Antibody substitutions against a carboxymuconolactone decarboxylase-like protein

An arginine on a helix of the target meets the starting antibody through both its charged side chain and its backbone. The target is a bacterial carboxymuconolactone decarboxylase-like domain-containing protein, and the binder is an antibody Fv. All structures and binding outcomes here are computed predictions, not measurements.

Target sequence: MTIEQLLAGMTAKMGREPETMVLLSKINESAVFEHVANQQFAMSGSQIPPKYKLLINLAASAAMGAEKCIGNYTNMALRSGISKEEVVEALLLARFVKASSVMSASTDALRMLANSDK

Starting antibody: VH: EVQLVQSGAEVKKPGESLKISCKGSGYNFTWYNIAWVRQMPGKGLEWMGMIDPDNSRARYSPSFQGQVTISADKSITTAYLQWSSLKASDTAMYYCARDGDDILIRLAYWGQGTLVTVSS VL: DIVMTQTPLSSPVTLGQPASISCRSSQSLLNFFYINSLSWLQQRPGQPPRLLIYKESDRASGVPDRFSGSGAGTDFTLKISRVEAEDVGVYYCMQTDEVPVTFGGGTKVEIK

Predicted complex (target, then binder):
Amino acid sequence: MTIEQLLAGMTAKMGREPETMVLLSKINESAVFEHVANQQFAMSGSQIPPKYKLLINLAASAAMGAEKCIGNYTNMALRSGISKEEVVEALLLARFVKASSVMSASTDALRMLANSDK
Amino acid sequence: EVQLVQSGAEVKKPGESLKISCKGSGYNFTWYNIAWVRQMPGKGLEWMGMIDPDNSRARYSPSFQGQVTISADKSITTAYLQWSSLKASDTAMYYCARDGDDILIRLAYWGQGTLVTVSS
Amino acid sequence: DIVMTQTPLSSPVTLGQPASISCRSSQSLLNFFYINSLSWLQQRPGQPPRLLIYKESDRASGVPDRFSGSGAGTDFTLKISRVEAEDVGVYYCMQTDEVPVTFGGGTKVEIK
């Protein structure tokens, strides 16, 4: 398979040109092939039930604020028969992780406040 | 080895209830959905619905919603398809099938089928 | 629901000759990973269906390489490069992009 065939296939499947992959291919074609291979490898594992791999990807995307990925993984989950309740539970877990990082990242501030009168 | 072993053939009369089974082995039962597929005599395949054995949630094709009950008992690694009142038009071969190791792969492993005959 | 339209209905074939089966989906089967969620099943006479091809072109375990799948847009093709006697049966395309899972009407491959 050539880089032209791969990019044309992506364009046909997306309904638009995949600009990031097109630009990368002008610099390093094997990086594009490696990117596709990495995606396939990441999803191929057998240690986590398939449903939970998708929900993990959703939660990770939500915690990172990756809006397009959140939408895409939510759509995939619903199409595959994962319930709305399960999707929201994954989002709520991501929210907690992000919320708890506010407190842990504030340790120096809290130390300063605790020590300010003593 | 993944195996799905279904209960034996059934001969029933209209109006009778029926529950057929699909026992899974060789894998972690709660990790994968089990689907039921109908094949009427001389006809193609119809996906009826599926059960997620981990949370006991069933999903149904619109054509079968309210017509059958799909369930599972994870303590004995068994999925079920159940009718409260059979009709002659329920005469068919019924297959169970397990989804694949990837969320994008469905119906990767199939049971041997259960022939259900409903006649007066 | 995604409608799957399969042709031909019947494909009588001389042993050792190729067979080609077409399947068209009523909408794109492309997912976020740029993978078409299209599978092919084989049902030999008197047997349950068997997964043959998934993700448009990937062969399931134990499936000989004379079976190949391809696609363009919403049009998908299963090819058997040299039909053998054991290939007699009915072939179904199946979309797995969304529930409910839906099938083509089937293509009977038989030796003439």
């Amino acid at each position: 398979m050539t880089i032209e065939q791969l990019l044309a296939g992506m364009t046909a499947k997306m309904g638009r040109e995949p600009e990031t992959m097109v630009l990368l291919s002008k610099i390093n074609e094997s990086a594009v092939f490696e990117h596709v291979a990495n995606q396939q490898f990441a999803m191929s594992g057998s240690q986590i039930p398939p449903k939970y791999k998708l929900l993990i990807n959703l939660a990770a995307s939500a915690a990172m604020g990756a809006e397009k990925c959140i939408g895409n993984y939510t759509n995939m989950a619903l199409r595959s028969g994962i319930s709305k309740e399960e999707v929201v539970e994954a989002l709520l877990l991501a929210r907690f992780v992000k919320a708890s990082s506010v407190m842990s990242a504030s340790t120096d501030a809290l130390r300063m406040l605790a020590n300010s009168d003593k | 080895e993944v195996q799905l072993v279904q209960s034996g053939a059934e001969v029933k009369k209209p109006g009778e209830s029926l529950k057929i089974s699909c026992k899974g082995s060789g894998y972690n039962f709660t990790w994968y959905n089990i689907a039921w597929v109908r094949q009427m005599p001389g006809k193609g395949l119809e996906w009826m619905g599926m059960i997620d054995p981990d949370n006991s949630r069933a999903r149904y094709s619109p054509s079968f919603q309210g017509q059958v009950t799909i369930s599972a008992d994870k303590s004995i690694t068994t999925a079920y398809l159940q009718w409260s009142s059979l009709k002659a038009s329920d005469t068919a071969m019924y297959y169970c099938a397990r989804d694949g190791d990837d969320i994008l792969i469905r119906l990767a492993y199939w049971g041997q089928g259960t022939l259900v005959t409903v006649s007066s | 629901d995604i409608v799957m339209t399969q042709t031909p209905l019947s494909s009588p074939v001389t042993l050792g000759q190729p067979a080609s089966i077409s399947c068209r989906s009523s909408q794109s089967l492309l997912n976020f990973f740029y993978i078409n969620s299209l599978s092919w099943l084989q049902q030999r006479p008197g047997q349950p269906p068997r997964l043959l091809i998934y993700k448009e072109s990937d062969r399931a375990s134990g499936v000989p390489d004379r079976f190949s799948g391809s696609g363009a847009g919403t049009d998908f093709t299963l090819k058997i490069s040299r039909v053998e006697a054991e290939d007699v049966g009915v072939y179904y395309c199946m979309q797995t992009d969304e529930v409910p899972v839906t099938f083509g009407g089937g293509t009977k491959v038989e030796i003439k």

Numbering runs sequentially along each chain, without an antibody scheme. Antibody residues are always marked heavy or light, and unmarked residues are the target's.

That arginine is R79, held by salt bridges from light D97 and light E98 and a backbone hydrogen bond from light V99. Nearby, light F32 and light F33 cover Y73 and M76, while the heavy chain meets the stretches from Q47 to Y52 and from S80 to E86. Each mutant is made from, and compared with, the template: the best design so far.

1. What does light F33Y, which adds a hydroxyl in CDR-L1, do? The mutant ranks level with the template, which stays. The tyrosine still lies against M43, Y73 and M76 and adds a hydrogen bond to N57, but gives up the phenylalanine's packing and backbone hydrogen bond with Q39. Gain and loss plausibly cancel.

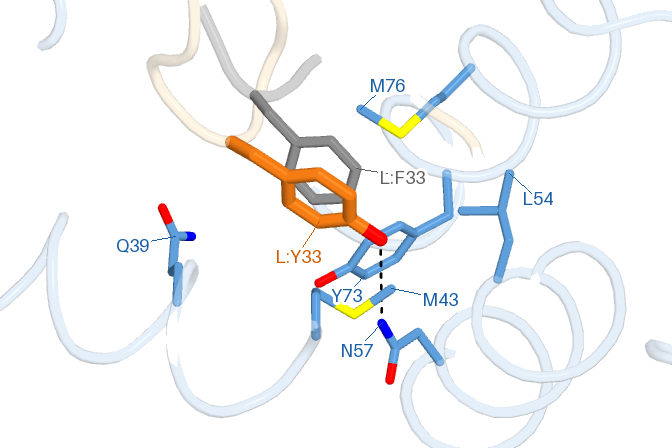
Light F33Y, with the old side chain gray and the new one orange, among target residues in blue, including Q39, N57, Y73 and M76. Dashes in these pictures mark polar contacts in a single prediction; the text goes by what most predictions agree on, which may be fewer bonds.

2. How do heavy W31I in CDR-H1 and light L30E in CDR-L1 fare together? They score below the template. The tryptophan spans Q47, I48 and P49, whereas isoleucine reaches only P49, and heavy Y32 loses P50. The glutamate trades leucine's contact with K13 for G9 and a hydrogen bond to the M10 backbone. Lost nonpolar coverage may be the cost, though neither substitution is isolated.

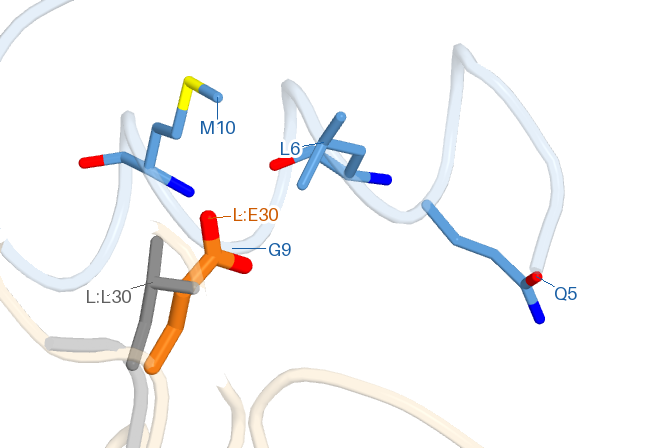
Light L30E near target Q5, L6, G9 and M10, with the old binder laid onto the new pose.

3. What if light F33Y comes with its neighbour, light F32E? This pair ranks higher and becomes the template. The glutamate gives up Y73, keeps N72 and M76, and forms a salt bridge with R79. The tyrosine rests against Q39, N72, Y73 and M76. Since light F33Y alone makes no difference, the new charge pairing is the likelier cause, although it may depend on the tyrosine beside it.

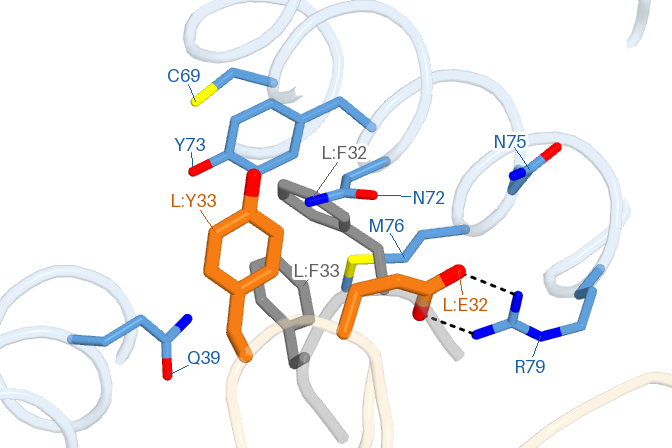
Light F32E and light F33Y with target Q39, N72, Y73, M76 and R79.

4. In CDR-H2, what comes of heavy D52G with heavy R57K? The mutant ranks lower. Glycine removes a negative charge close to E86, but also the salt bridge to K51. Lysine stays against S83 without the arginine's hydrogen bond. Heavy N33 picks up hydrogen bonds to K51 and S80, while heavy D54, heavy R59 and heavy R106 lose theirs, suggesting a disturbance across this polar network.

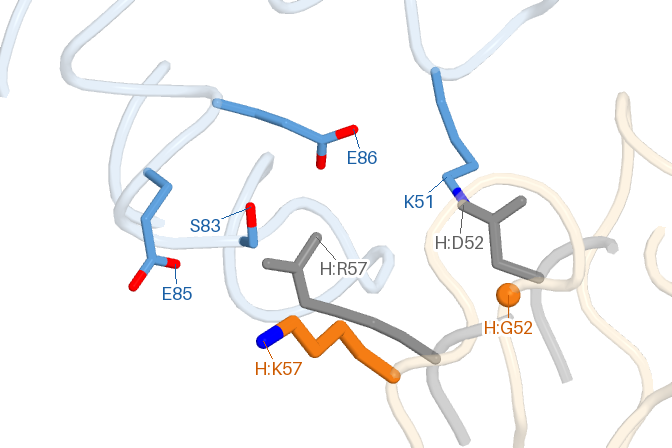
Heavy D52G and heavy R57K beside target K51, S83, E85 and E86.

5. Where does light Y33W land when paired with light V99E in CDR-L3? It scores below the template. The larger ring exchanges N72 for M43 and L54. The glutamate only grazes R79, losing valine's backbone hydrogen bond there and its contact with S80. Heavy-chain hydrogen bonds to the S80 and G81 backbone also go, so the trouble may lie around this helix end, though the tryptophan could contribute.

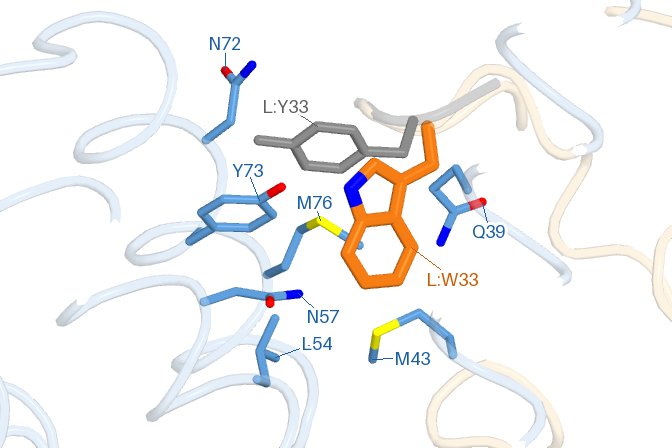
Light Y33W among target Q39, M43, L54, Y73 and M76.

6. What happens with light L30Q and light E32I, both in CDR-L1? Together they rank lower. Glutamine replaces leucine's packing against L6 and M10 with hydrogen bonds involving G9, M10 and K13. Isoleucine adds Y73 but cannot keep the salt bridge to R79, and light D97 loses its backbone hydrogen bond to that arginine. The new bonds apparently do not repay the lost packing and charge pairing.

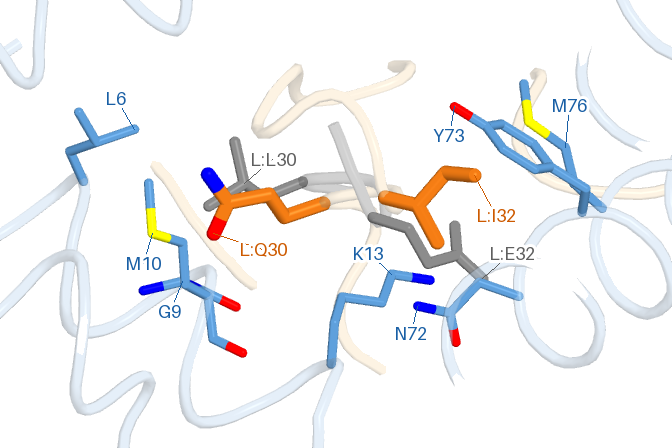
Light L30Q and light E32I with target L6, M10, K13, N72 and M76.

7. And light L30F on its own? It scores above the template and is carried forward. Phenylalanine keeps leucine's contacts with L6, G9 and M10, extends to M1, and makes a hydrogen bond from its backbone to K13. A flat nonpolar ring probably suits this helix face, where G9 leaves room between hydrophobic side chains. The gain comes despite losses elsewhere, including the salt bridge from light D97 to K13.

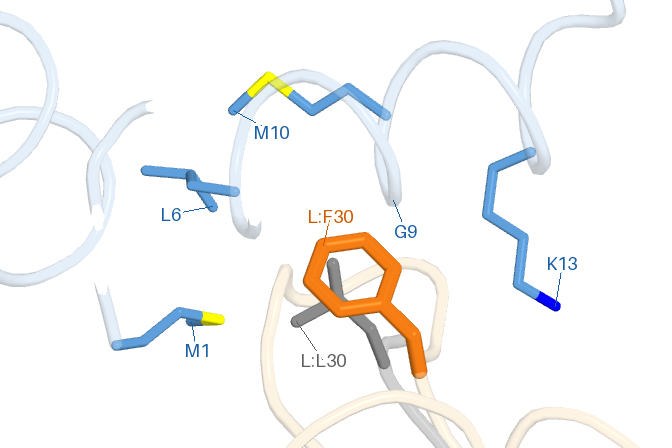
Light L30F against target M1, L6, G9, M10 and K13.

8. How does CDR-L3 respond to light E98Q with light V99L? The ranking is about the same, so the template stands. Glutamine leans on R79 as the glutamate does, and leucine preserves valine's backbone hydrogen bond to R79 and its contact with S80. Light E98 makes no salt bridge in this template, which may explain why its charge seems dispensable.

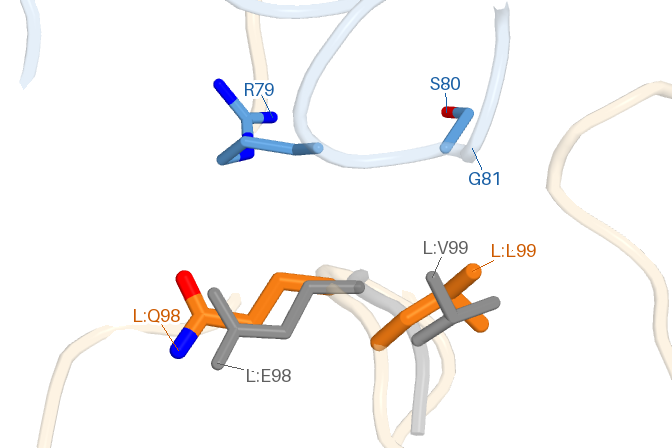
Light E98Q and light V99L beside target R79, S80 and G81.

9. What follows from heavy Y32M in CDR-H1 and heavy R106Y in CDR-H3? This mutant ranks far lower. Methionine takes over the contact with P50, but the new tyrosine hardly reaches S80, whose backbone accepts a hydrogen bond from the arginine in the template. Heavy I103 also leaves S80. Loosening there is a plausible cause, despite new contacts with S46 and L54, but the methionine cannot be cleared.

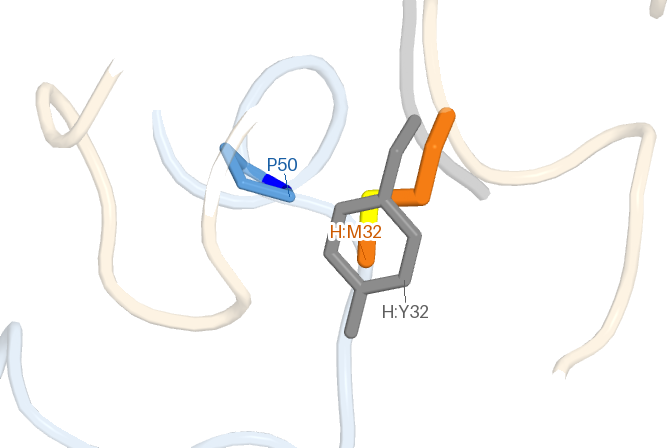
Heavy Y32M next to target P50.

10. What about heavy R106A together with light E32G? They score far below the template. Alanine has no lasting contact with the target, so the hydrogen bond to S80 disappears, and heavy I103 again comes away. Glycine offers a backbone hydrogen bond to N72 in place of glutamate's packing against N72 and M76 and its salt bridge with R79. Light E98 gains a bridge to R79, apparently too little to offset these losses.

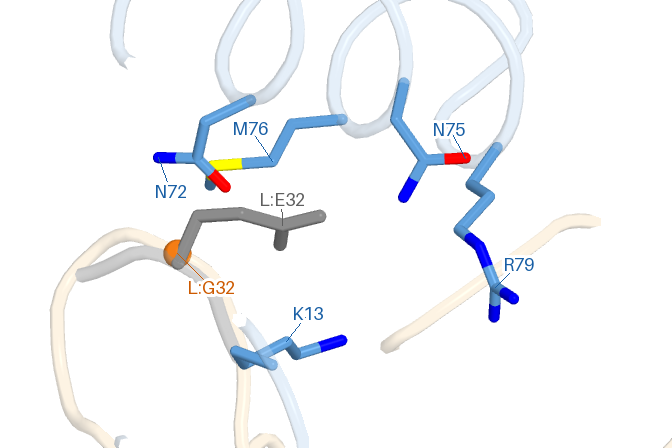
Light E32G with target K13, N72, N75, M76 and R79.

11. How does the pairing of heavy Y32L and light F30Y compare? It ranks lower. Leucine maintains the contact with P50. The new tyrosine holds M1, L6 and G9, but loses M10 and the backbone hydrogen bond to K13. A hydroxyl may sit poorly on this nonpolar patch, although removing the heavy-chain ring could matter too.

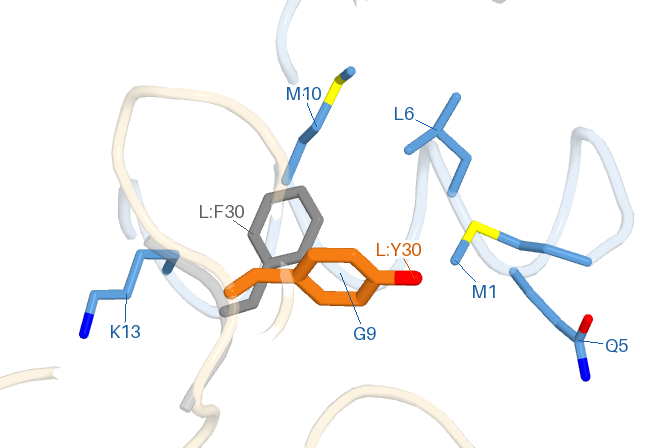
Light F30Y near target M1, L6, G9, M10 and K13.

12. What is the effect of placing glutamine in both chains, as heavy R57Q and light E98Q? The mutant scores on a par with the template and is not kept. The heavy-chain glutamine only brushes S83, where the arginine rests, while the light-chain one stays against R79. Neither original residue forms a salt bridge in this template, so little seems to be at stake.

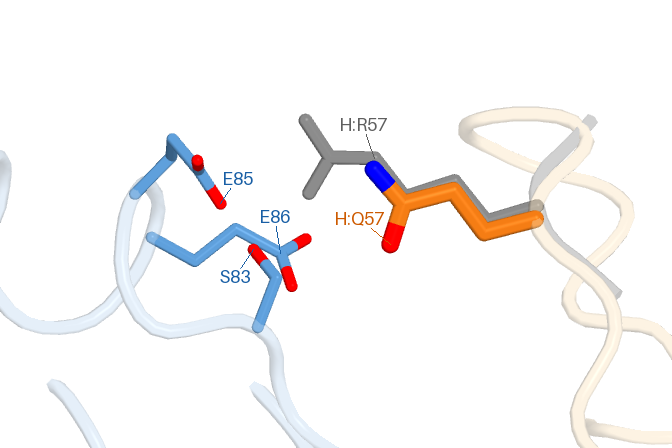
Heavy R57Q beside target S83, E85 and E86.

13. Where do light Y33N and light Y34R, adjacent in CDR-L1, leave the design? It scores below the template. Both new residues hydrogen-bond to Q39, and arginine retains its predecessor's contacts with M10 and V36. Asparagine keeps M76 but loses M43, Y73 and the hydrogen bond to N57, and light F30 slips off M1. The small polar side chain probably underfills the space that a ring occupies, though its effect is not isolated.

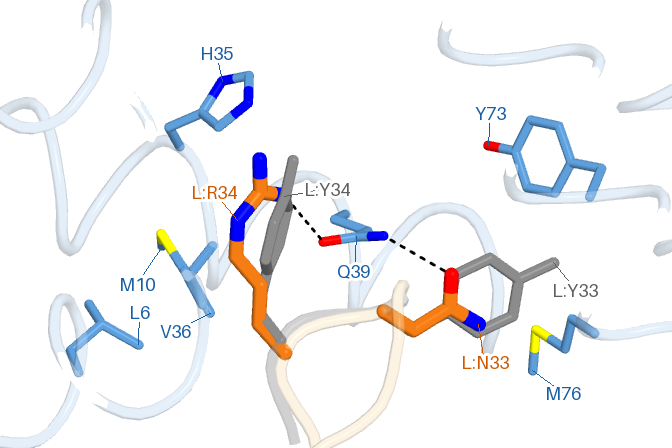
Light Y33N and light Y34R among target M10, V36, Q39, Y73 and M76.

14. In the same loop, what do light F30D and light N36Y produce? The result ranks far lower. Aspartate touches G9 and K13 and hydrogen-bonds to the M10 backbone, but abandons the ring's packing against M1, L6 and M10. Tyrosine settles against M1, which the asparagine scarcely meets. As in the mutants with glutamate or glutamine at light position 30, polar bonds seem a poor exchange for hydrophobic cover.

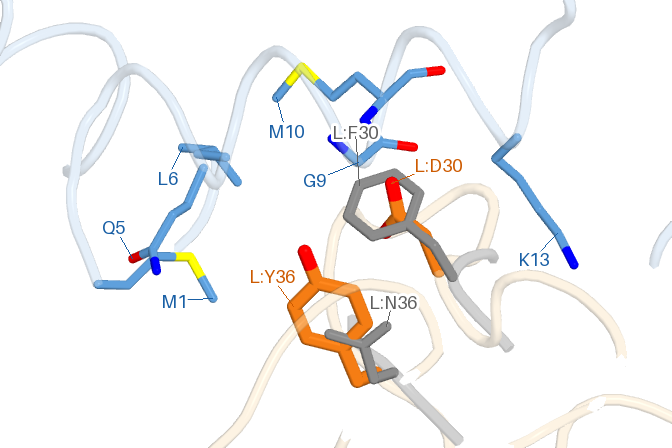
Light F30D and light N36Y with target M1, L6, G9, M10 and K13.

15. What does lengthening an acid in CDR-H2, heavy D54E, do? The ranking is essentially unchanged, and the template is retained. Aspartate's hydrogen bond to Y52 gives way to a glancing contact, while heavy R59 and light F30 lose their packing against G81 and M1, respectively. That hydrogen bond therefore seems to contribute little.

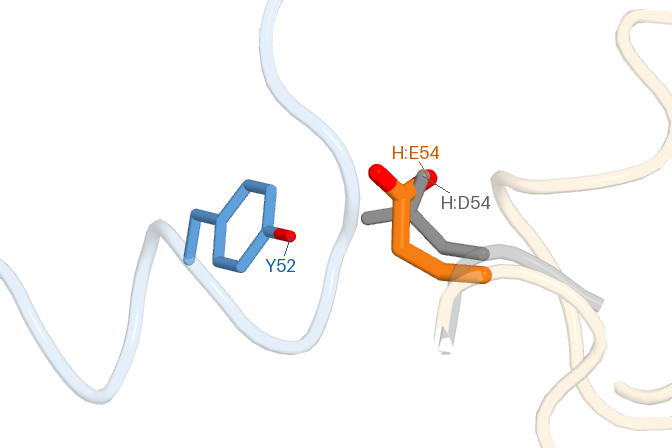
Heavy D54E next to target Y52.

16. How do heavy L104I in CDR-H3 and light I35T in CDR-L1 turn out? The mutant ranks higher and becomes the template. Isoleucine largely withdraws from the leucine's contact with M76, and threonine similarly draws back from Q40. Light Y34 gains Q39, but heavy I103 loses P50, and light Y33 loses Y73 and its hydrogen bond to N57. These contacts do not explain the improvement, and neither substitution can be credited alone.

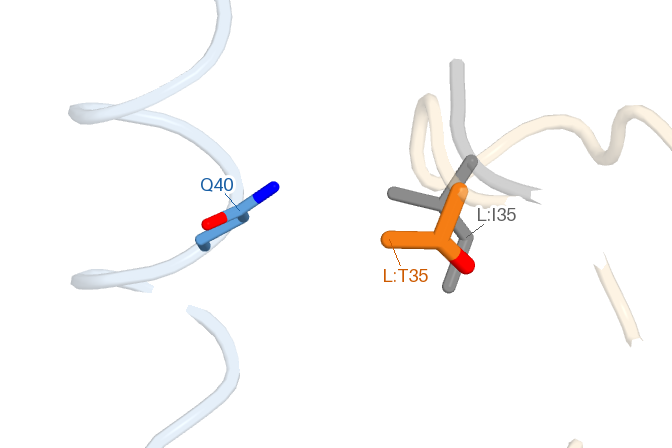
Light I35T next to target Q40.

This last template is the best design overall. It carries light L30F, light F32E, light F33Y, light I35T and heavy L104I, ranks far higher than the starting antibody, and has a confidently predicted interface.

Final antibody: VH: EVQLVQSGAEVKKPGESLKISCKGSGYNFTWYNIAWVRQMPGKGLEWMGMIDPDNSRARYSPSFQGQVTISADKSITTAYLQWSSLKASDTAMYYCARDGDDIIIRLAYWGQGTLVTVSS VL: DIVMTQTPLSSPVTLGQPASISCRSSQSLFNEYYTNSLSWLQQRPGQPPRLLIYKESDRASGVPDRFSGSGAGTDFTLKISRVEAEDVGVYYCMQTDEVPVTFGGGTKVEIK

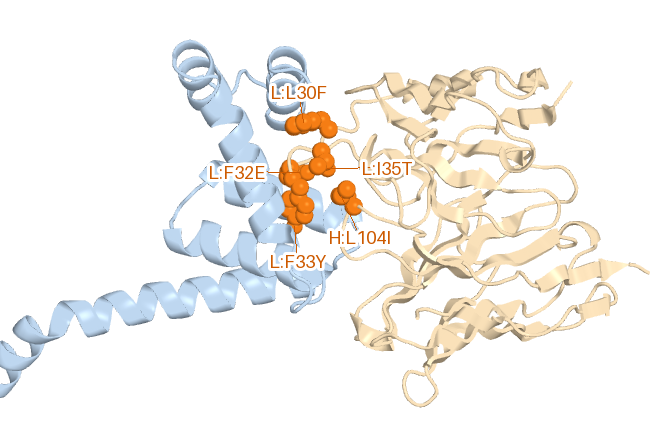
The whole final complex, with the target pale blue, the antibody pale orange and the side chains that differ from the start as orange spheres.

What, then, does this target want from a binder? The predictions favor a nonpolar ring at light position 30, where phenylalanine covers M1, L6, G9 and M10, the only gain traced to a lone substitution. They favor glutamate at light position 32 to pair with R79, and a phenylalanine-sized ring, here tyrosine, at light position 33 against Q39, M43 and M76. Around R79 and S80, they favor keeping the acid of light D97, valine or leucine at light position 99, and heavy R106 as a hydrogen-bond donor. Further along, heavy W31 supplies a broad ring against Q47 and P49, heavy Y32 covers P50, and heavy D52 offers an acid to K51.

The predictions tolerate glutamate at heavy position 54 and glutamine at heavy position 57 and light position 98. They disfavor mutants that put polar residues at light position 30, remove the acid at light position 32 or heavy position 52, place asparagine or tryptophan at light position 33, or break the backbone bonds to R79 and S80. These cautions come from paired substitutions, so each is an inference.